# Fitting a helical minibinder to an MmcQ/YjbR family protein

How can a binder cover bulky tryptophans while accommodating the positively charged lysines and arginines around them? This site poses that problem on the target, a bacterial MmcQ/YjbR family DNA-binding protein.

Target sequence: MRRAQPAKKKPPPGSRERGSAPAETISRLRMICEKLPEAYEERAWVGTRWMVSKRNFAHVLEIDGGWPPAYARAASSAGPVTVLTFRTSEILSDALRTNGPPFFFAEWGTKWGTKVIGMTLGPSTDWDEVALLVTESYRLLAPKALLLGPRSNPR

Starting minibinder, 92 residues: MSPEEELERLYEGFYAELAAALDVALKKARSVREALGMVREVYAKYERRLEELAERIRREGGSLDYASEVYYEMARNLEMAQAEVREAFARR

The two are predicted to dock like this:
């Protein structure tokens, strides 16, 4: 049984190395996320995720050989393909889903509040767009105090 | 106990029971169907508890943001546990 409040990292049961995204992709996402107040990185059941106050705002993994099946089904791809999932408002979720590739809807999404959207990543990925999407996902989930931040002094 | 503390406790219980059920399923279940049933039973129990807690939070005017996070994590964990079950039995 986990008590968990402490920042103790414990991998979930199951595959620990299978489904890891390419190191360069993880590094680029890390650079985006480390700028976000109190964001932290951890291993998920599969892949790498970024969290704020125990909420998962970004998660990256690789689908290969149709595994993991839920992701492969949602992305309509057996891979190999790298996918990023993030949180979005219901309104933006509808717009992104209608846009089609590289976006896809996560079938096992949420019942309340924010939605989970996926995006395939590849050589043509617009990393400025990724940074915006990941930052907005963070803003949807972060405690209000972190979003206000220390008041910046505009001078 | 705050709603977020109740939600966190519920998720911790789910996670512990799911991990235990998966371990038993992989070691002792006689078929993929039996194994899937074991992990799904845990999910069904906790999904019902989560829905009850979320409804109470809503009635009391609380935010469902963290309940949404717990639901997402539970659904993901179920999908991964089922994938592990299926893979294990396909290798037999």
């Amino acid at each position: 049984m986990r008590r968990a409040q402490p920042a103790k990292k414990k991998p979930p049961p199951g595959s620990r190395e299978r489904g890891s995204a390419p190191a360069e992709t993880i590094s680029r996402l890390r650079m985006i996320c480390e700028k976000l107040p109190e964001a932290y990185e951890e291993r998920a059941w599969v892949g790498t995720r970024w969290m704020v106050s125990k909420r998962n705002f970004a998660h990256v993994l690789e689908i290969d050989g149709g595994w993991p099946p839920a992701y492969a089904r949602a992305a309509s791809s057996a891979g190999p393909v790298t996918v990023l999932t993030f949180r979005t408002s219901e309104i933006l979720s509808d717009a992104l889903r209608t846009n089609g590739p590289p976006f896809f809807f996560a079938e096992w999404g949420t019942k309340w509040g924010t939605k989970v959207i996926g995006m395939t990543l590849g050589p043509s990925t617009d990393w400025d767009e990724v940074a915006l999407l990941v930052t907005e996902s963070y803003r949807l989930l972060a405690p209000k105090a972190l979003l206000l931040g220390p008041r910046s002094n505009p001078r | 106990m705050s709603p977020e503390e109740e939600l966190e406790r519920l998720y911790e219980g789910f996670y512990a029971e799911l991990a235990a059920a998966l371990d038993v399923a992989l070691k002792k279940a006689r078929s993929v169907r039996e194994a899937l049933g074991m992990v799904r039973e845990v999910y069904a129990k906790y999904e019902r508890r989560l829905e009850e807690l979320a409804e109470r939070i809503r009635r009391e005017g609380g935010s469902l943001d963290y309940a949404s996070e717990v639901y997402y994590e539970m659904a993901r964990n179920l999908e991964m546990a089922q994938a592990e079950v299926r893979e294990a039995f396909a290798r037999r």

Every structure here, and every gain, loss or tie, is computed rather than measured. Each round alters the current lead, initially the starting design, and substitutions carry forward only where stated.

## Helices 1 and 3

Binder S68 rests against target W112 and hydrogen-bonds to its backbone, so what does S68E do? It comes out far behind in the prediction, with no reliable placement on the target. Glutamate is probably too large for this close approach to the target's loop.

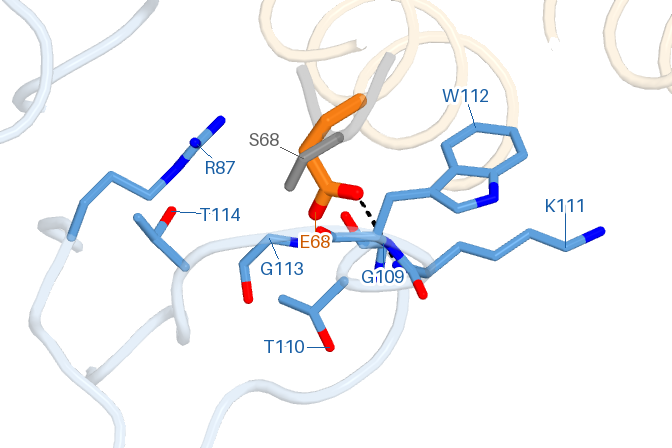
S68E near target W112 and T114, with the old side chain gray, the new one orange and target residues blue. Each close-up shows one of several predicted models, with close polar atoms joined by dashes; the description keeps to bonds found in a majority of the models.

What about E8Y, which replaces the binder glutamate that forms a salt bridge with target K54? Predicted affinity is much lower, and the binding mode becomes uncertain. A neutral ring may be a poor substitute for an acid beside this lysine.

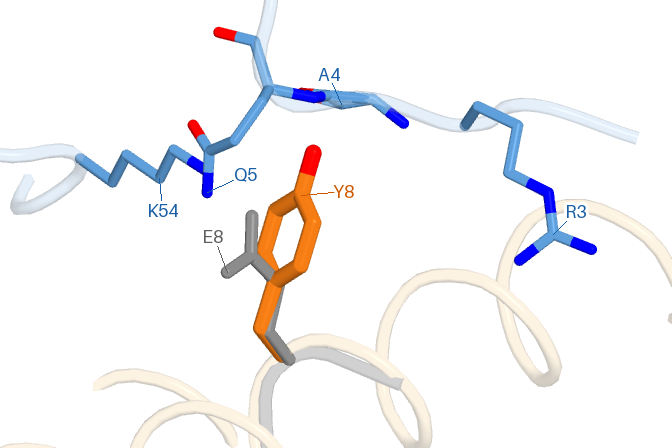
E8Y laid onto the earlier pose, near target Q5 and K54.

Binder E79 touches target A70 and W108 and pairs with R73, so how does E79Q fare? The substitution is predicted to impair binding. The binder sits differently, and Q79 finds no consistent partner. Since glutamine is similar in size, the charge probably helps position the helix.

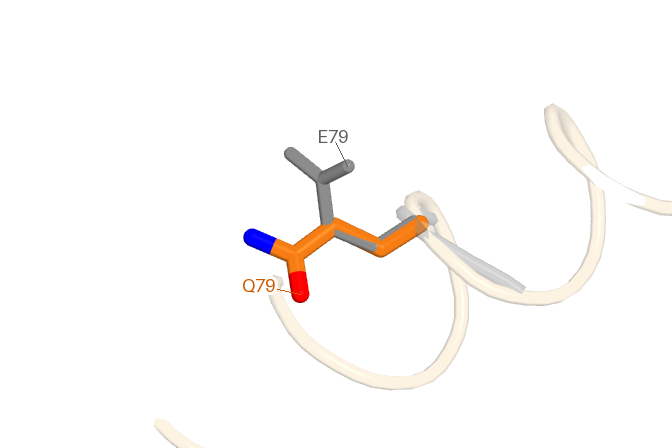
E79Q with the old binder laid onto the new pose and no target residue near enough to draw.

What happens with Y15F and E87N together, where binder Y15 touches target P12 and binder E87 pairs with target R18? The pair falls far behind in the prediction and yields no dependable complex. Losing the hydroxyl, the charge or both could be responsible.

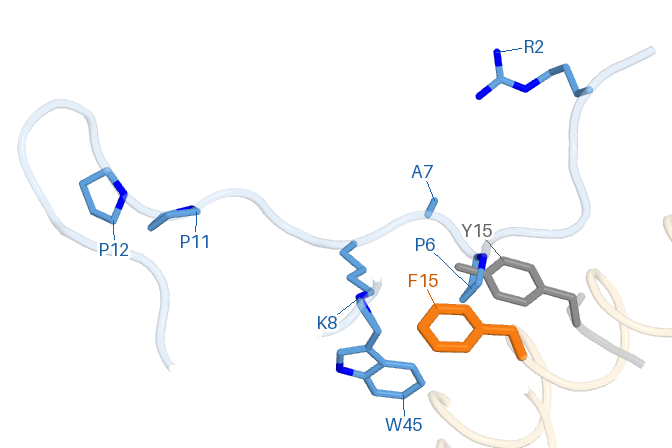
Y15F near target P11, P12 and W45.

Binder E84 lies against target G14 and W45 and hydrogen-bonds to the latter, so what follows from E84N? Predicted affinity is far lower, and no trustworthy arrangement emerges. Asparagine may be too short to reach these partners.

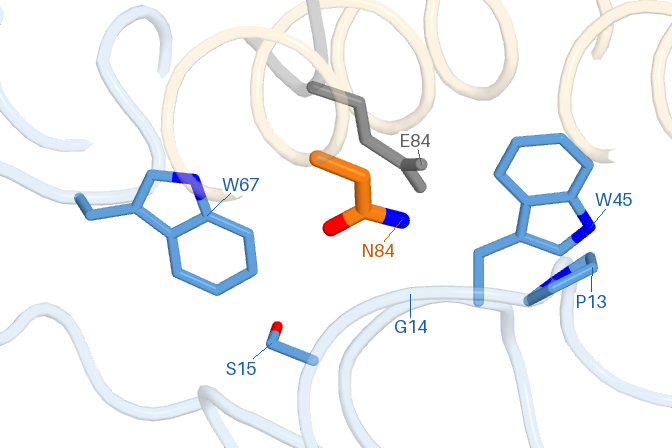
E84N near target G14, W45 and W67.

How do Y66R and E69F fare, when both original binder residues touch target R55, and E69 also bonds to the target's N56 backbone and pairs with its R87? They come out behind in the prediction. F69 contacts target R55, T114 and L141, but the salt bridge is gone, and R66 puts a positive charge beside target R55. Either electrostatic change could explain the loss.

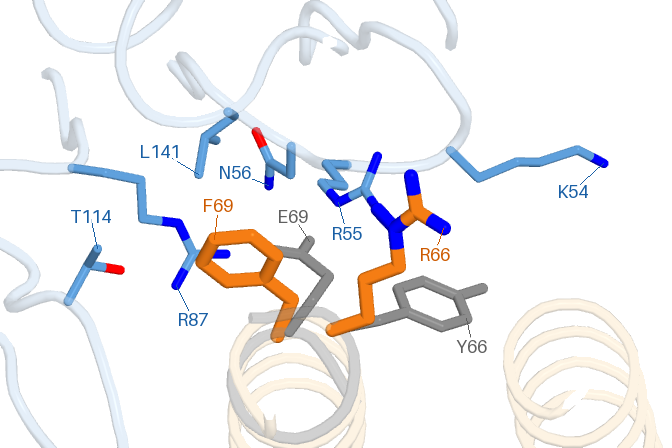
Y66R and E69F near target R55, R87, T114 and L141.

What does E8R do at the binder position that pairs with target K54? It is predicted to impair binding severely, leaving the binder's placement unclear. Repulsion is plausible, although the tyrosine result suggests that simply losing the acid is costly.

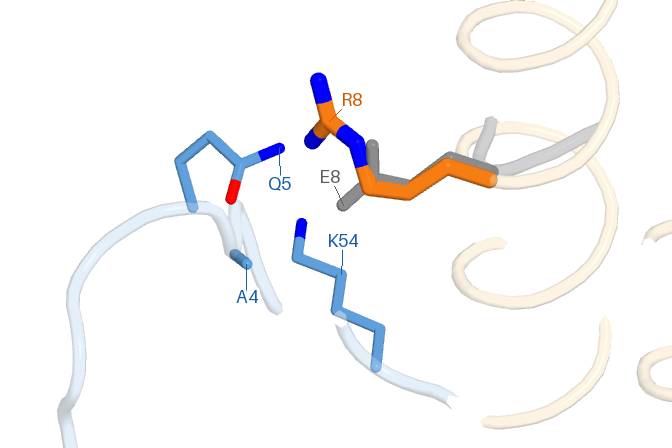
E8R laid onto the earlier pose, near target Q5 and K54.

And Y66Q alone, which removes the binder ring lying against target R55? Predicted affinity is lower, and the complex is too uncertain to assign contacts. Glutamine may offer the arginine less surface than a flat ring does.

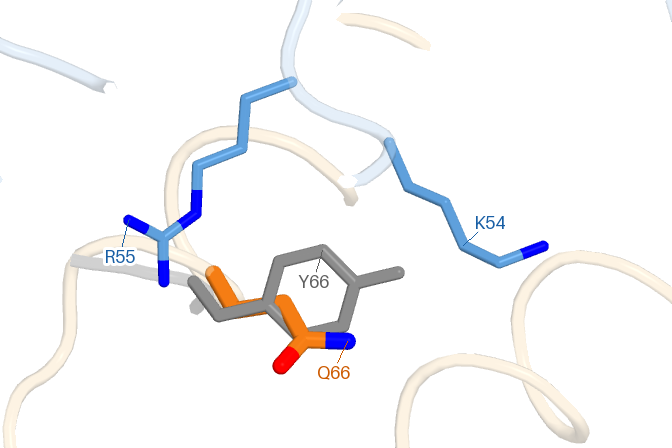
Y66Q beside target K54 and R55.

## The tryptophan patches and their edges

Binder L64, in a loop, touches target W112, while binder M80 nestles among target W45, V46, W67 and P68, so what do L64V and M80D do? Together they are predicted to impair binding greatly, with no credible docking. Placing a charge in that hydrophobic patch is a likely cause, but neither substitution is tested alone.

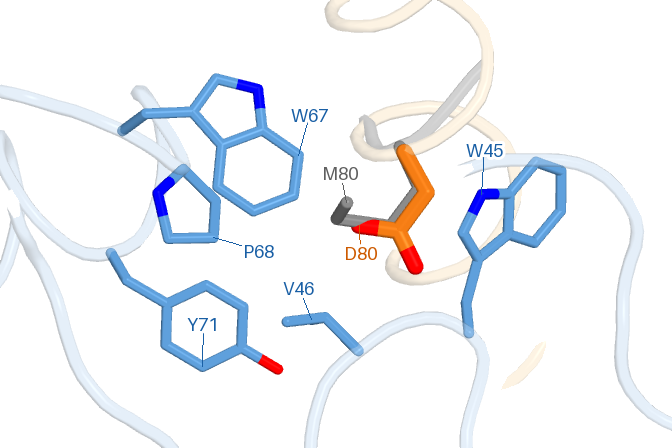
M80D laid onto the earlier pose, among target W45, V46, W67 and P68.

What comes of A83M, which enlarges a binder alanine touching target P69? The variant lands far behind in the prediction and lacks a well-defined position. There may be too little room for methionine.

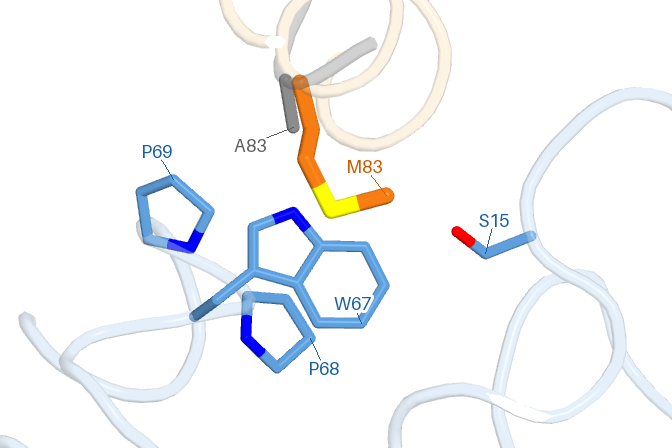
A83M laid onto the earlier pose, near target W67, P68 and P69.

Binder Y66 meets target R55, and binder Y72 meets target N56, W108 and V116, so how does Y66F with Y72A compare? Predicted affinity is lower. F66 still touches R55, whereas A72 keeps only W108, and binder Y71 loses target G109. The missing ring at 72 seems the likelier cause, though the pairing leaves this unproven.

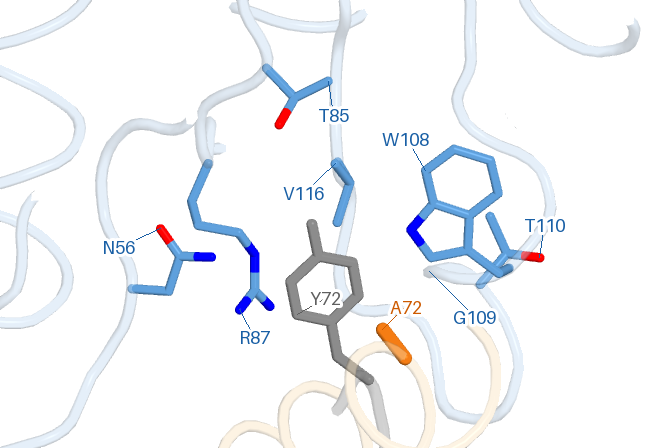
Y72A near target N56, W108 and V116.

What about A75V with E84Y, where binder A75 touches target W108 and binder E84 meets target G14 and W45? This pair comes out far ahead in the prediction, and both substitutions enter the current lead. V75 covers target W108 and G109, while Y84 hydrogen-bonds to the target's W45 backbone and lies against its V46 and W67. Elsewhere, binder E12, Y15 and S68 gain polar links to target K54, W45 and T114 respectively, although binder E73 loses its salt bridge to target R49. Fuller packing probably helps, but the credit cannot be divided.

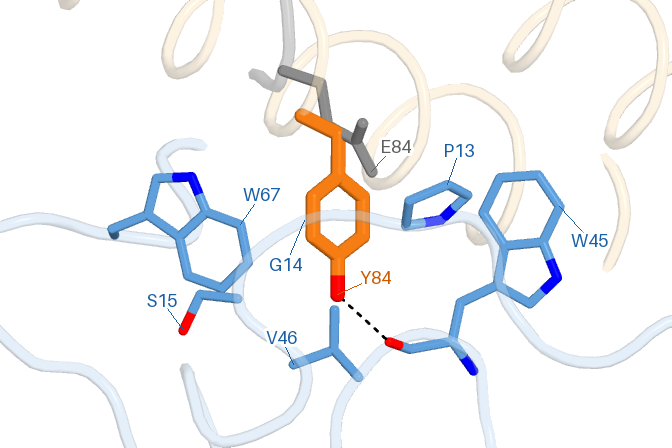
E84Y near target W45, V46 and W67.

Binder A83 now rests against target W67 and bonds to it through the binder's backbone, so what does A83E do? Predicted affinity is much lower, with no convincing bound arrangement. As with methionine, bulk is the probable difficulty.

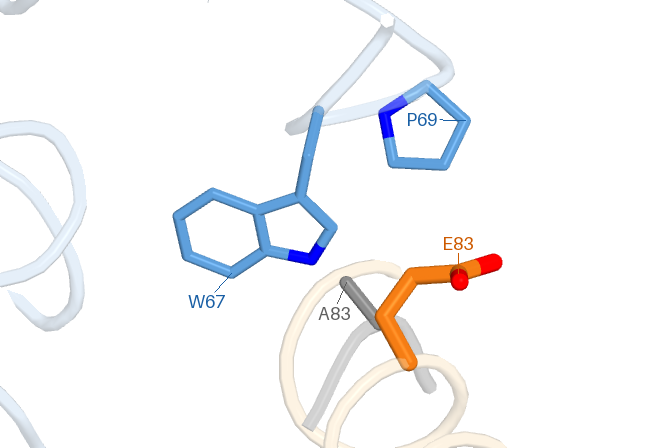
A83E beside target W67 and P69.

How does A81R fare, replacing a binder alanine that touches target W45? It is predicted to impair binding sharply, and the new contacts cannot be read reliably. A long, charged side chain may not fit where a methyl group sits.

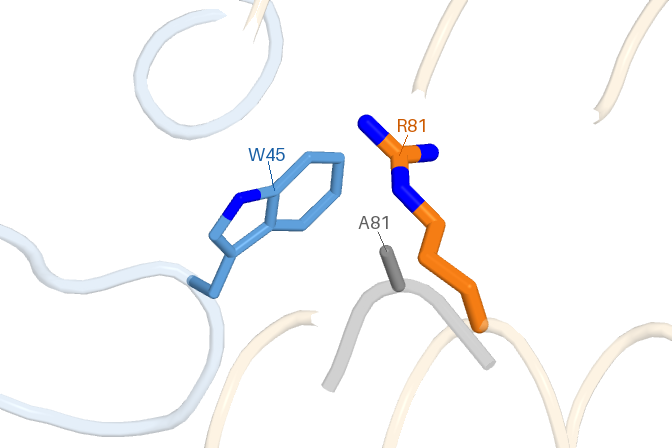
A81R beside target W45.

## The middle of helix 3

Binder R76 lies against target H59 and hydrogen-bonds to target H59, Y71 and T85, so what happens when R76E reverses its charge? Predicted affinity is higher, and the substitution joins the current lead. E76 hydrogen-bonds to target Y71 and contacts both that ring and W108. Binder E73 regains its salt bridge to target R49, though binder Y72 loses contact with target A106 and T110. An acid may suit this generally basic surface better.

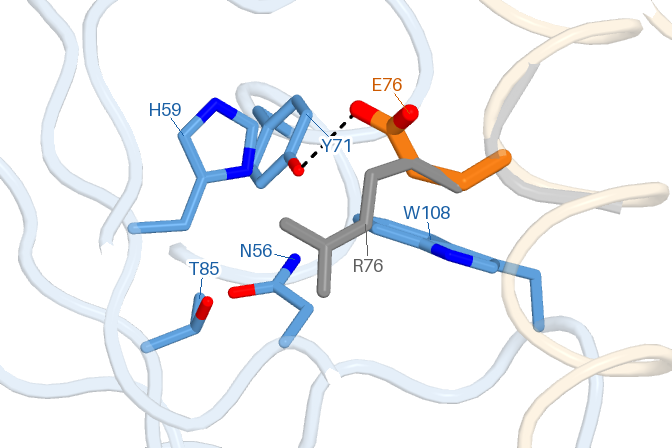
R76E near target H59, Y71, T85 and W108.

What does V75E do, at the binder valine covering target W108 and G109? It is predicted to improve binding and is carried forward. E75 keeps both contacts and adds a hydrogen bond to the G109 backbone, while binder E51 and L64 lose touch with target W112. Glutamate's carbon stem likely preserves the local packing while its tip accepts the new bond.

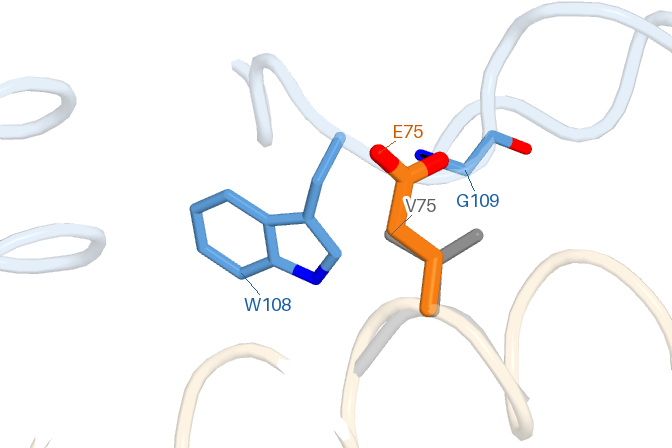
V75E beside target W108 and G109.

## Around target W45

Binder M80 now sits among target W45, V46, P68 and Y71, so how does M80F compare? Predicted affinity is essentially unchanged, and the current lead keeps methionine. F80 retains those neighbors and adds target H59 and L61, but binder E76 loses a hydrogen bond to target W108, and binder E79 loses its salt bridge to target R73. The gains and losses may cancel.

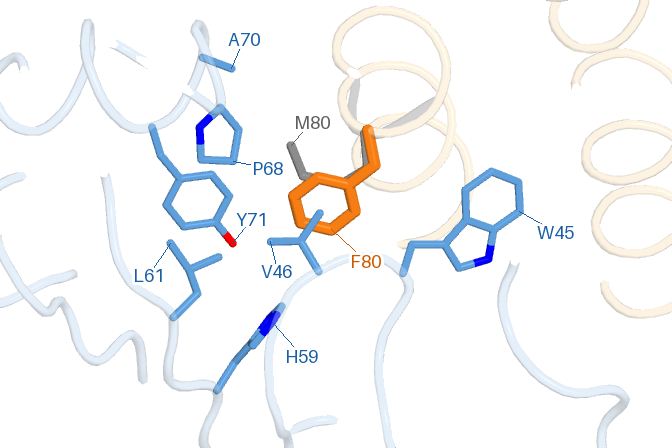
M80F among target W45, V46, H59, L61, P68 and Y71.

What about L18F, at a binder leucine in helix 1 that touches target W45? It comes out far behind in the prediction. F18 still meets W45, but binder A19 no longer does, and more distant contacts both appear and vanish. These shifts do not clearly explain so large a loss.

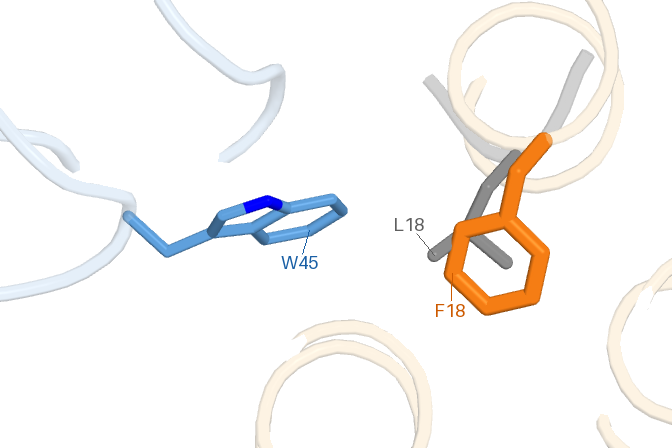
L18F beside target W45.

## The whole interface

The best design comes from the V75E round and differs from the start by A75E, R76E and E84Y. Its predicted affinity is far higher than the starting design's, and its interface is modelled with confidence.

Final sequence: MSPEEELERLYEGFYAELAAALDVALKKARSVREALGMVREVYAKYERRLEELAERIRREGGSLDYASEVYYEMEENLEMAQAYVREAFARR

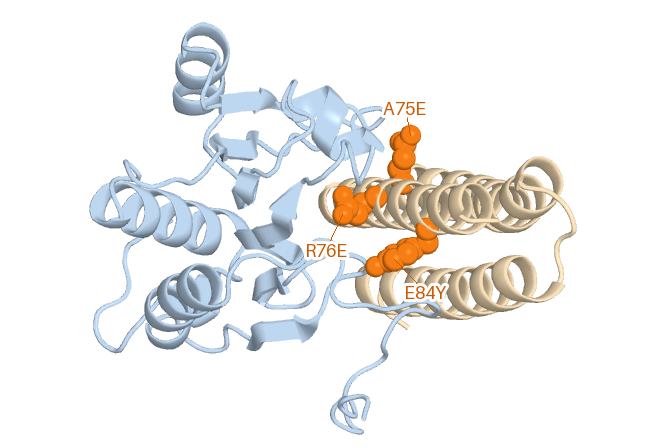
The final complex, with the target pale blue, the binder pale orange and side chains that differ from the start as orange spheres.

What does this target want from a binder? The predictions favor an interface carried by helix 3, combining acids with hydrophobic cover for the tryptophans. Binder E75 and E76 supply hydrogen bonds around target W108, while binder E69, E73, E79 and E87 pair with target arginines. On helix 1, glutamate is favored at 8, beside target K54.

For packing, the predictions favor a ring at binder position 66 and either methionine or phenylalanine at 80. Tyrosines at 72 and 84 also appear useful, though that evidence comes from paired substitutions. Where the chains approach closely, small residues fare best: serine at binder position 68 and alanine at 81 and 83. The predictions argue against enlarging those three, replacing binder L18 with phenylalanine, or giving up the binder's acids at 8 and 79.